Interviewer: What chemical problem does this site pose?

Designer: The target is a pilus formation protein N-terminal domain-containing protein from Myxococcus, and our sequence may be just one domain of it. The site offers a beta strand with backbone groups available for hydrogen bonding, amid hydrophobic side chains and arginines. A binder has to pair with that backbone while accommodating both oily surface and positive charge. Every structure and binding outcome here is computed, not measured.

Interviewer: The target sequence is: MRNTLKKLTLVALTVVGTTALAEERIELKVGDKHVITVKDLTRVALGNRETADVKTLGGGKLEITGLEAGTTRLLTWTRGGQQGDYAVVVTDSEQAAAK

The starting binder, a 94-residue minibinder, is: SEERRRERKQEAKDLASEILNNGFSYIPFFKEDGEVFSLRLPKIKSPKKRKKVEKLLEKAFEKAFKYLSGGPDEKKEKKIQKLLDKIEKIAESQ

Here is the predicted structure of the unmutated complex.
């Protein structure tokens, strides 16, 4: 029985929806609000405001509001130069409340 | 220093390019724990206007980054917001 490291390399490619360190997932329903905290936040970029909106609450806190089902991108920057990359996934609440 | 100045210029170029190429429409900037100015960028239809806006954004972002590295100054904040507002108007106008 030959040890083929090629098999292990193939298995190491997981398709779990975990994004690289540069992207995290924020899940919310239409109408919901979610707060993240980013120390020393200096700026944000939001992909489109039709899917979600953001506003600051101060203290590095960002409030994200789900507006329409879909996905958009949120980028954050800090004073130390760290960059955050979030996928904001908004879903319709009727799927969860189908009865 | 000159190195920091060059880094700000490059970061400003990168941000302007990323925003326009990837279609980001809302870019607030923060100092301490509050928003100090923001850019609201509509879609830009004309390639010529897009290039003009990109160059204007590079300069505005360089000023914004320099301001963010220093102390609070309401006069500078208003000046930067006026610059961003002008760019938004150029981007909106046909």
């Amino acid at each position: 029985m030959r040890n083929t490291l090629k098999k292990l390399t193939l298995v190491a490619l997981t398709v779990v929806g975990t994004t690289a360190l540069a992207e995290e997932r924020i899940e919310l329903k239409v109408g919901d609000k979610h707060v993240i905290t980013v120390k020393d936040l200096t700026r944000v970029a939001l992909g489109n405001r039709e899917t979600a909106d953001v506003k600051t609450l101060g203290g590095g806190k960002l409030e994200i509001t789900g507006l329409e089902a879909g996905t958009t991108r949120l980028l954050t920057w800090t004073r130390g130069g760290q960059q955050g990359d979030y996928a904001v996934v908004v879903t319709d609440s009727e799927q969860a409340a189908a009865k | 220093s000159e190195e920091r100045r060059r880094e700000r210029k490059q970061e400003a170029k990168d941000l302007a390019s990323e925003i326009l190429n990837n279609g980001f429409s809302y870019i607030p900037f923060f100092k301490e724990d509050g928003e100090v100015f923001s850019l609201r960028l509509p879609k830009i239809k004309s390639p010529k206007k897009r290039k003009k806006v990109e160059k204007l954004l590079e300069k505005a972002f360089e000023k914004a980054f320099k301001y963010l590295s220093g102390g609070p100054d309401e006069k500078k904040e208003k000046k930067i917001q006026k610059l961003l507002d002008k760019i938004e108007k150029i981007a909106e106008s046909q």

How do they meet?

Designer: The binder's first strand, S25 to F30, makes backbone hydrogen bonds with the target's T42, V44 and L46. Binder F24 sits in the loop just before it, and the binder's helices reach the target's R43 and W77. Each round tries one substitution in the parent sequence, the best design so far.

Interviewer: Start with Y26K. Is it predicted to be a stronger binder, a weaker one, or unchanged?

Designer: Much weaker. Binder Y26 pairs with the backbone of target L46 and rests against target R49 and V54. With lysine, no reliable complex emerges. The likely cost is losing a broad ring and putting positive charge beside an arginine.

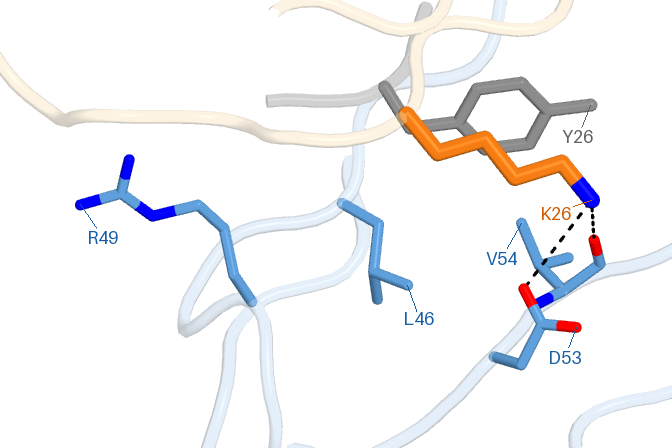
Y26K near target L46, R49, D53 and V54, with the old side chain gray, the new one orange and target residues blue, as in all close-ups. Here and below, any dashes link polar atoms that lie close in one sampled model; the text goes by what most predictions agree on, which may be fewer bonds.

Interviewer: Does F30N help or hurt?

Designer: It hurts predicted binding badly. Binder F30, late in the first strand, touches target L41, T42, R43, V44, T56 and L62. Small, polar asparagine probably cannot cover that partly hydrophobic patch, and the binder's placement becomes uncertain.

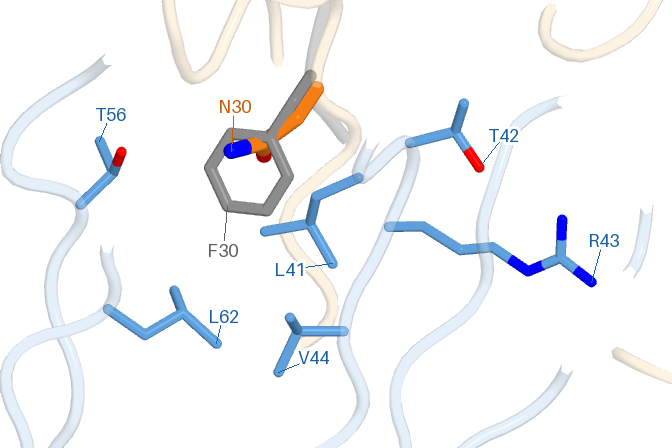
F30N, overlaid on the earlier pose, with target L41, V44, T56 and L62.

Interviewer: Does F24Y outperform the parent sequence?

Designer: No, it is predicted to underperform by a wide margin. Binder F24 lies against target A45, L46, G47, R73 and L75. Adding just a hydroxyl leaves no convincing pose, which suggests little tolerance for extra size or polarity.

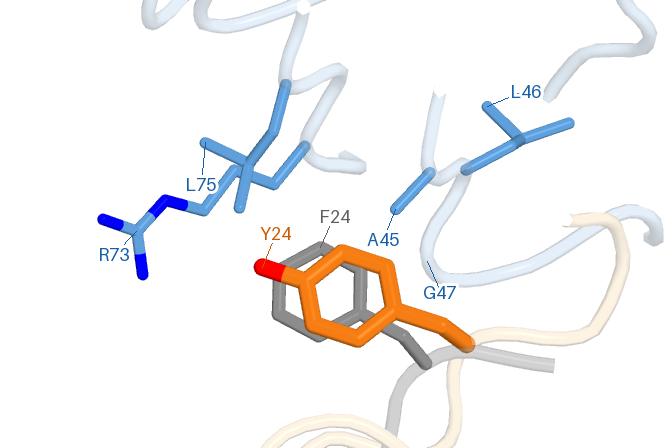
F24Y beside target A45, G47, R73 and L75.

Interviewer: Which word fits F24W, stronger or weaker?

Designer: Weaker, by a lot, in the prediction. Tryptophan keeps an aromatic face for the same target patch, yet it too fails to dock convincingly. Shape seems to matter here as well as aromatic character.

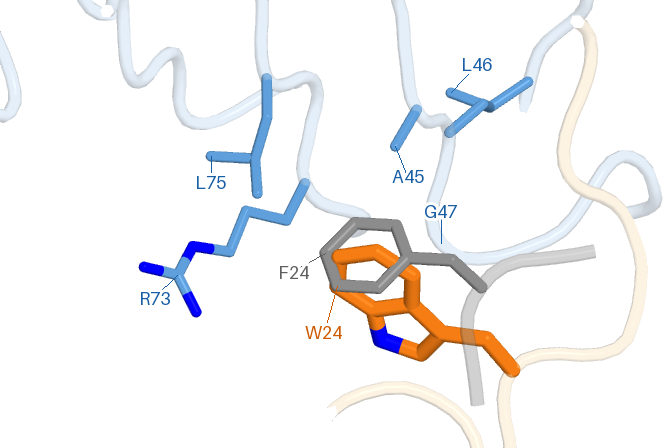
F24W with target A45, L46, R73 and L75.

Interviewer: F30A: keep or toss?

Designer: Toss; computed binding worsens sharply, with no dependable pose. Alanine could still offer the backbone hydrogen bond to target T42, so the missing ring, which reaches target L41, V44 and L62, is the likelier cause.

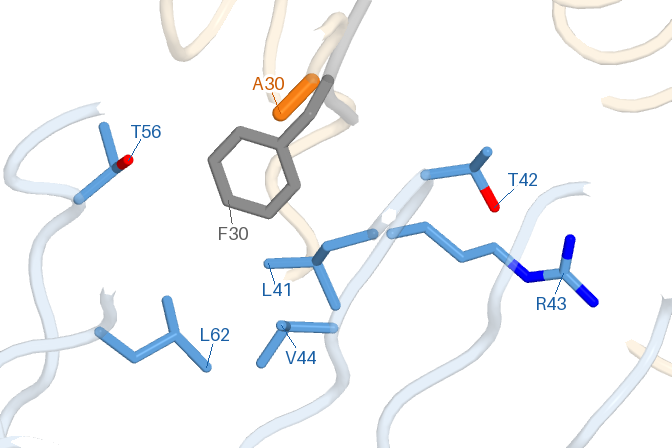
F30A, overlaid on the earlier pose, near target L41, T42, V44 and L62.

Interviewer: Where does P28L fall: stronger, weaker or no change?

Designer: It is predicted to be a far stronger binder, and it becomes the parent sequence. Binder P28, in mid-strand, both packs against target V44 and hydrogen-bonds to its backbone. Leucine keeps the bond but not the steady packing, so added contact doesn't explain the gain. Proline lacks a backbone NH and fits poorly in sheets, so leucine plausibly allows a more regular strand.

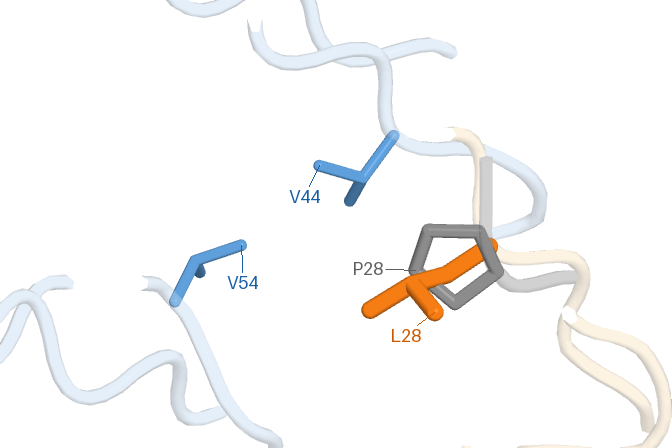
P28L next to target V44 and V54.

Interviewer: Is D33A a help or a hindrance?

Designer: A hindrance; predicted binding falls. Binder D33, in the loop after the strand, now rests on target G59, and alanine makes no lasting contact. Binder L28 gains packing on target V44, but binder E32 comes near target D40, and repulsion between those acids may contribute.

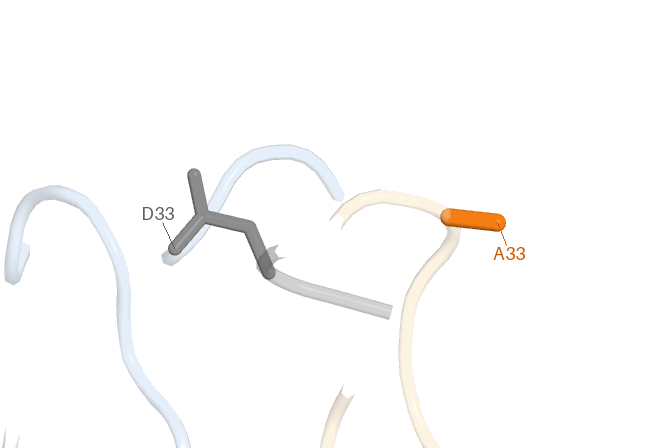
D33A, with the old binder overlaid on the new pose and no target residue close enough to draw.

Interviewer: Does F65Y beat the parent sequence?

Designer: No, it underperforms in the prediction. Binder F65, on the second helix, leans on target R43, whereas tyrosine only grazes it. The salt bridge from binder E11 to that arginine also disappears. The hydroxyl may disturb how these side chains fit around it.

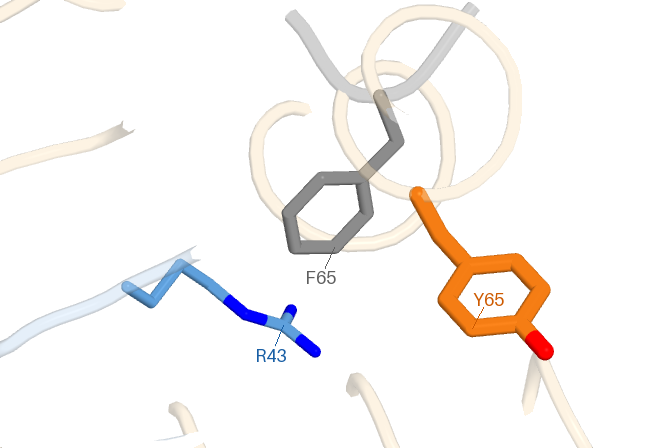
F65Y beside target R43.

Interviewer: Stronger or weaker for F30K?

Designer: Weaker, as modelled. Lysine retains the backbone bond and packing with target T42, but gives up the ring's contacts with target L41, R43, V44 and T56. Binder I27 also loses touch with target A45. A new hydrogen bond from binder N22 to target R73 apparently cannot compensate.

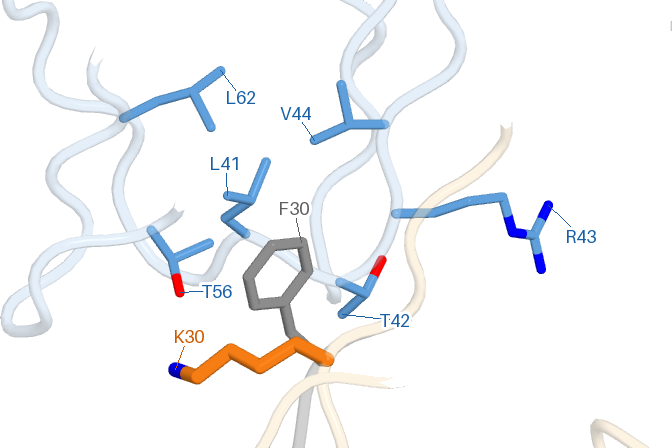
F30K among target L41, T42, R43, V44 and T56.

Interviewer: Would you keep I27G or toss it?

Designer: Toss it; predicted binding is far worse. Binder I27 sits in the pairing strand and covers target A45. Glycine removes that cover and makes the backbone more flexible, either of which could explain why no trustworthy pose remains.

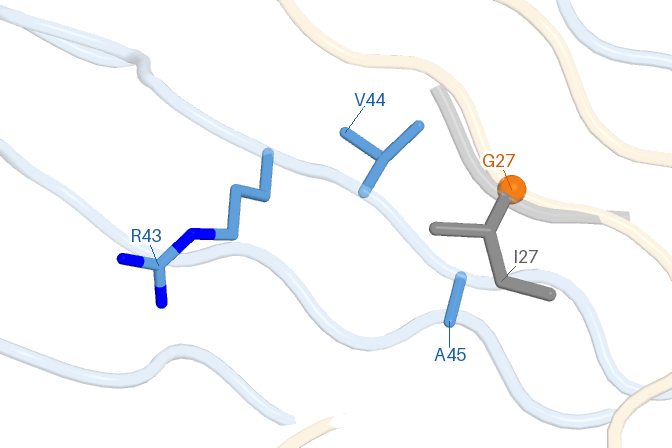
I27G opposite target R43, V44 and A45.

Interviewer: Sort G23S: stronger, weaker or unchanged?

Designer: Essentially no predicted change, so glycine stays. At this binder loop position, both residues merely brush target G47. Binder D33 picks up a hydrogen bond to the backbone of target L41, without evident benefit.

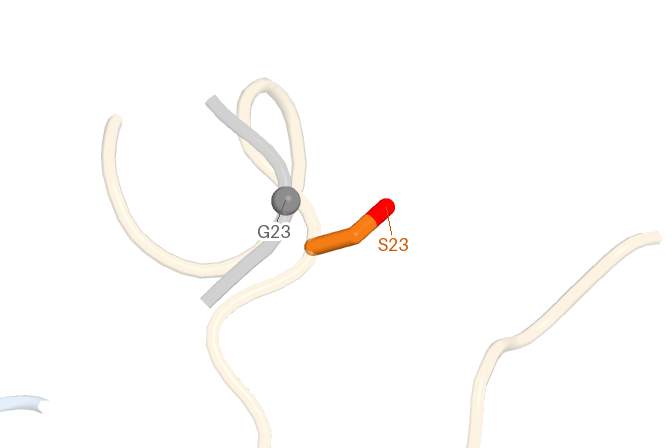
G23S, with no target residue close enough to draw.

Interviewer: Does F30S help or hurt?

Designer: It hurts, according to the prediction. Like lysine, serine holds only target T42, despite new hydrogen bonds from binder E32 and E35 to target G59 and T56. Polar bonds nearby seem a poor replacement for the ring. Lysine and serine may fare less badly than asparagine and alanine because their parent sequence already carries P28L.

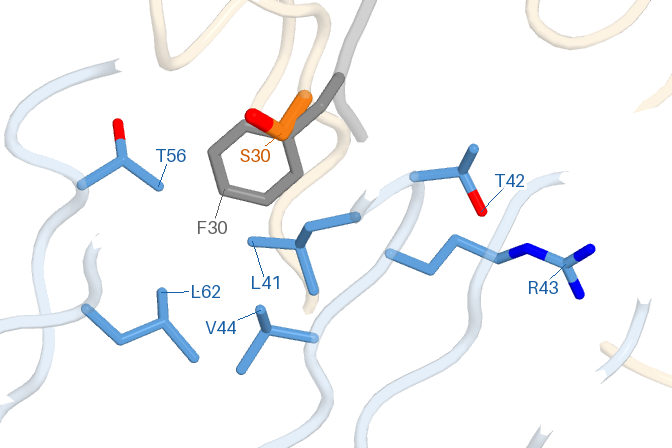
F30S with target L41, T42, V44 and T56.

Interviewer: Does N22I do better than the parent sequence?

Designer: No, it is predicted to do far worse. Binder N22, on the first helix, has no consistent target contact, and isoleucine only skims target R73. The contacts don't explain so large a loss. Perhaps a branched side chain upsets the turn leading to binder F24.

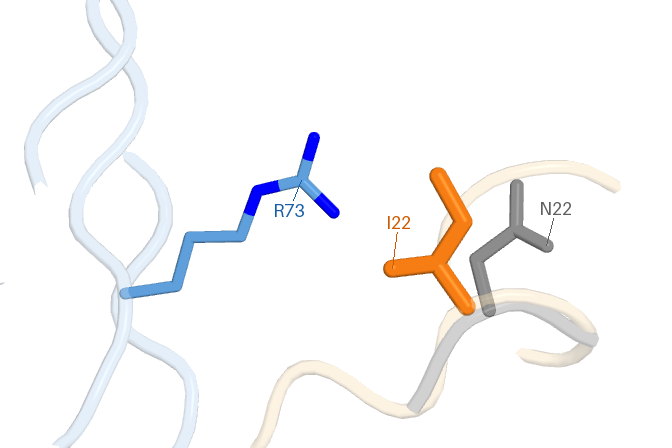
N22I near target R73, with the old binder overlaid on the new pose.

Interviewer: Which word suits F24E, stronger or weaker?

Designer: Much weaker, by prediction. An acid might seem a good partner for target R73, but the phenylalanine also covers target A45, L46 and L75. Glutamate yields no credible complex, probably because a charged group suits that nonpolar surface poorly.

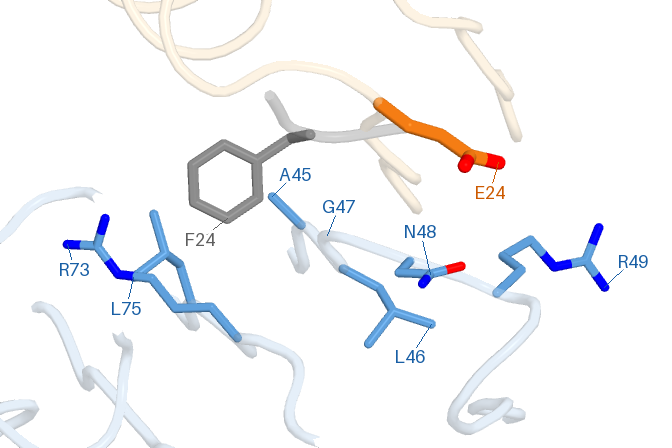
F24E, overlaid on the earlier pose, with target A45, L46, R73 and L75.

Interviewer: L15F: keep or toss?

Designer: Keep; predicted binding improves, and the parent sequence now carries P28L+L15F. From the binder's first helix, leucine and phenylalanine both pack against target R43 and W77. The partners are unchanged, so I infer a better fit: a flat ring can meet both an arginine's charged plane and a tryptophan's ring.

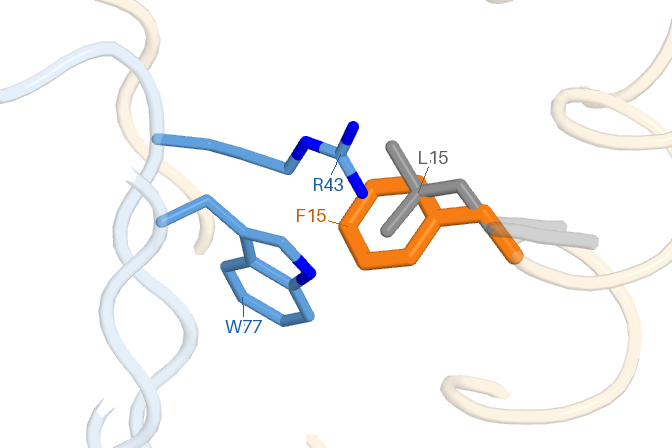
L15F beside target R43 and W77.

Interviewer: Which bin for D33G: stronger, weaker or no change?

Designer: No real change in predicted binding, so aspartate stays. Its packing on target G59 gives way to glancing contact with target G58, G59 and G60. Since glycine is tolerated and alanine is not, loop shape may matter more than charge; aspartate and glycine both suit turns.

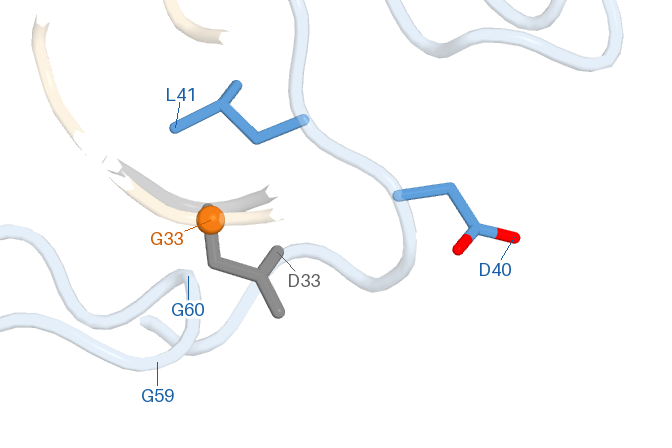
D33G near target D40, L41, G59 and G60.

Interviewer: Does F29M help or hurt?

Designer: Neither, in the prediction, and it is not carried forward. Binder F29 rests on target R43, while methionine touches target T42 and R43 only lightly. This strand position appears less dependent on its ring than its neighbour at 30.

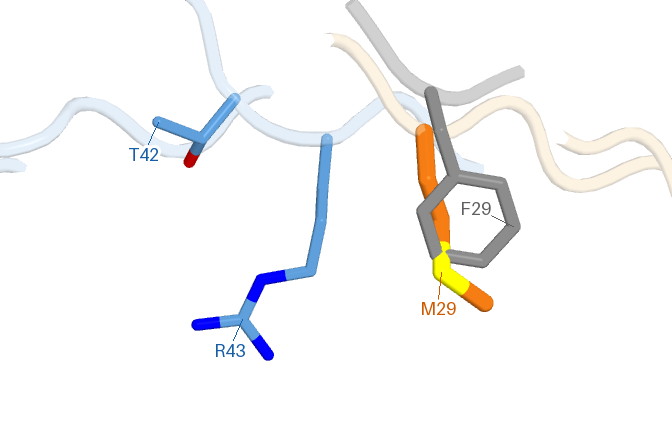
F29M alongside target T42 and R43.

Interviewer: Does D33M outperform the parent sequence?

Designer: No, its computed binding is far poorer. The contact with target G59 goes, methionine finds no stable partner, and the binder shifts on the target. That fits the idea that this loop prefers residues suited to turns.

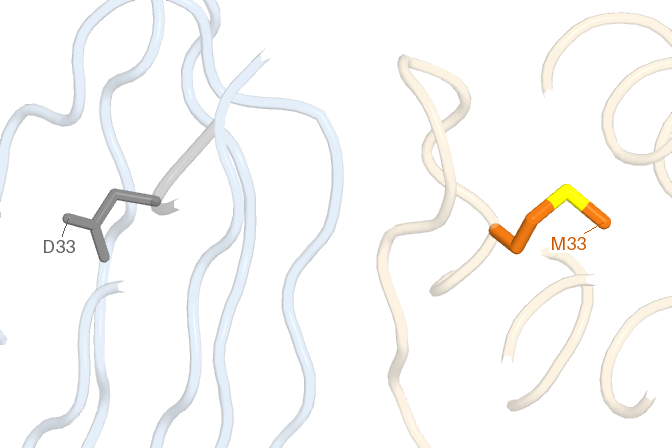
D33M, with the old binder overlaid on the new pose and no target residue near enough to draw.

Interviewer: Is F24D stronger or weaker?

Designer: It is predicted to be far weaker. The ring's packing is replaced by faint contact with target L46, G47 and N48, and binder S25 loses its hydrogen bonds to target L46 and G47. Extra packing by binder L28 and F30, on target V44 and L62, doesn't rescue it. The ring appears to hold this end of the strand in place.

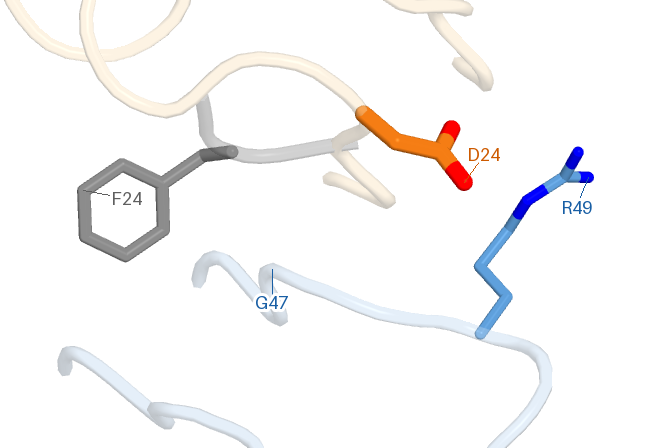
F24D near target G47 and R49, with the old binder overlaid on the new pose.

Interviewer: Which design comes out best overall?

Designer: P28L+L15F, which has a confidently modelled interface and far better predicted binding than the start. Its sequence is: SEERRRERKQEAKDFASEILNNGFSYILFFKEDGEVFSLRLPKIKSPKKRKKVEKLLEKAFEKAFKYLSGGPDEKKEKKIQKLLDKIEKIAESQ

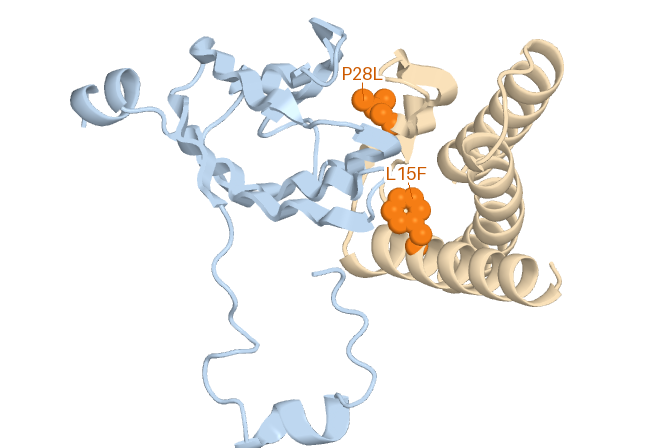
The whole final complex, with the target pale blue, the binder pale orange and the side chains changed from the start as orange spheres.

Interviewer: So what does this target want from a binder?

Designer: The predictions favor a regular strand paired with the target's backbone at T42, V44, L46 and G47, with leucine rather than proline at binder position 28. They favor phenylalanine at both ends: binder F24 over target A45 and L75, and binder F30 over target L41, V44 and T56. Between those, binder Y26 supplies a ring for target R49 and V54, and binder I27 covers target A45.

Around target R43, they favor phenylalanine at binder positions 15 and 65, with the first also reaching target W77, alongside the salt bridge from binder E11. There is some latitude in the binder: serine passes at 23, methionine at 29 and glycine at 33.

They argue against charged or larger residues at binder position 24, small or polar ones at 30, lysine at 26, glycine at 27, isoleucine at 22, and alanine or methionine at 33. Even an added hydroxyl is unwelcome at 24 and 65.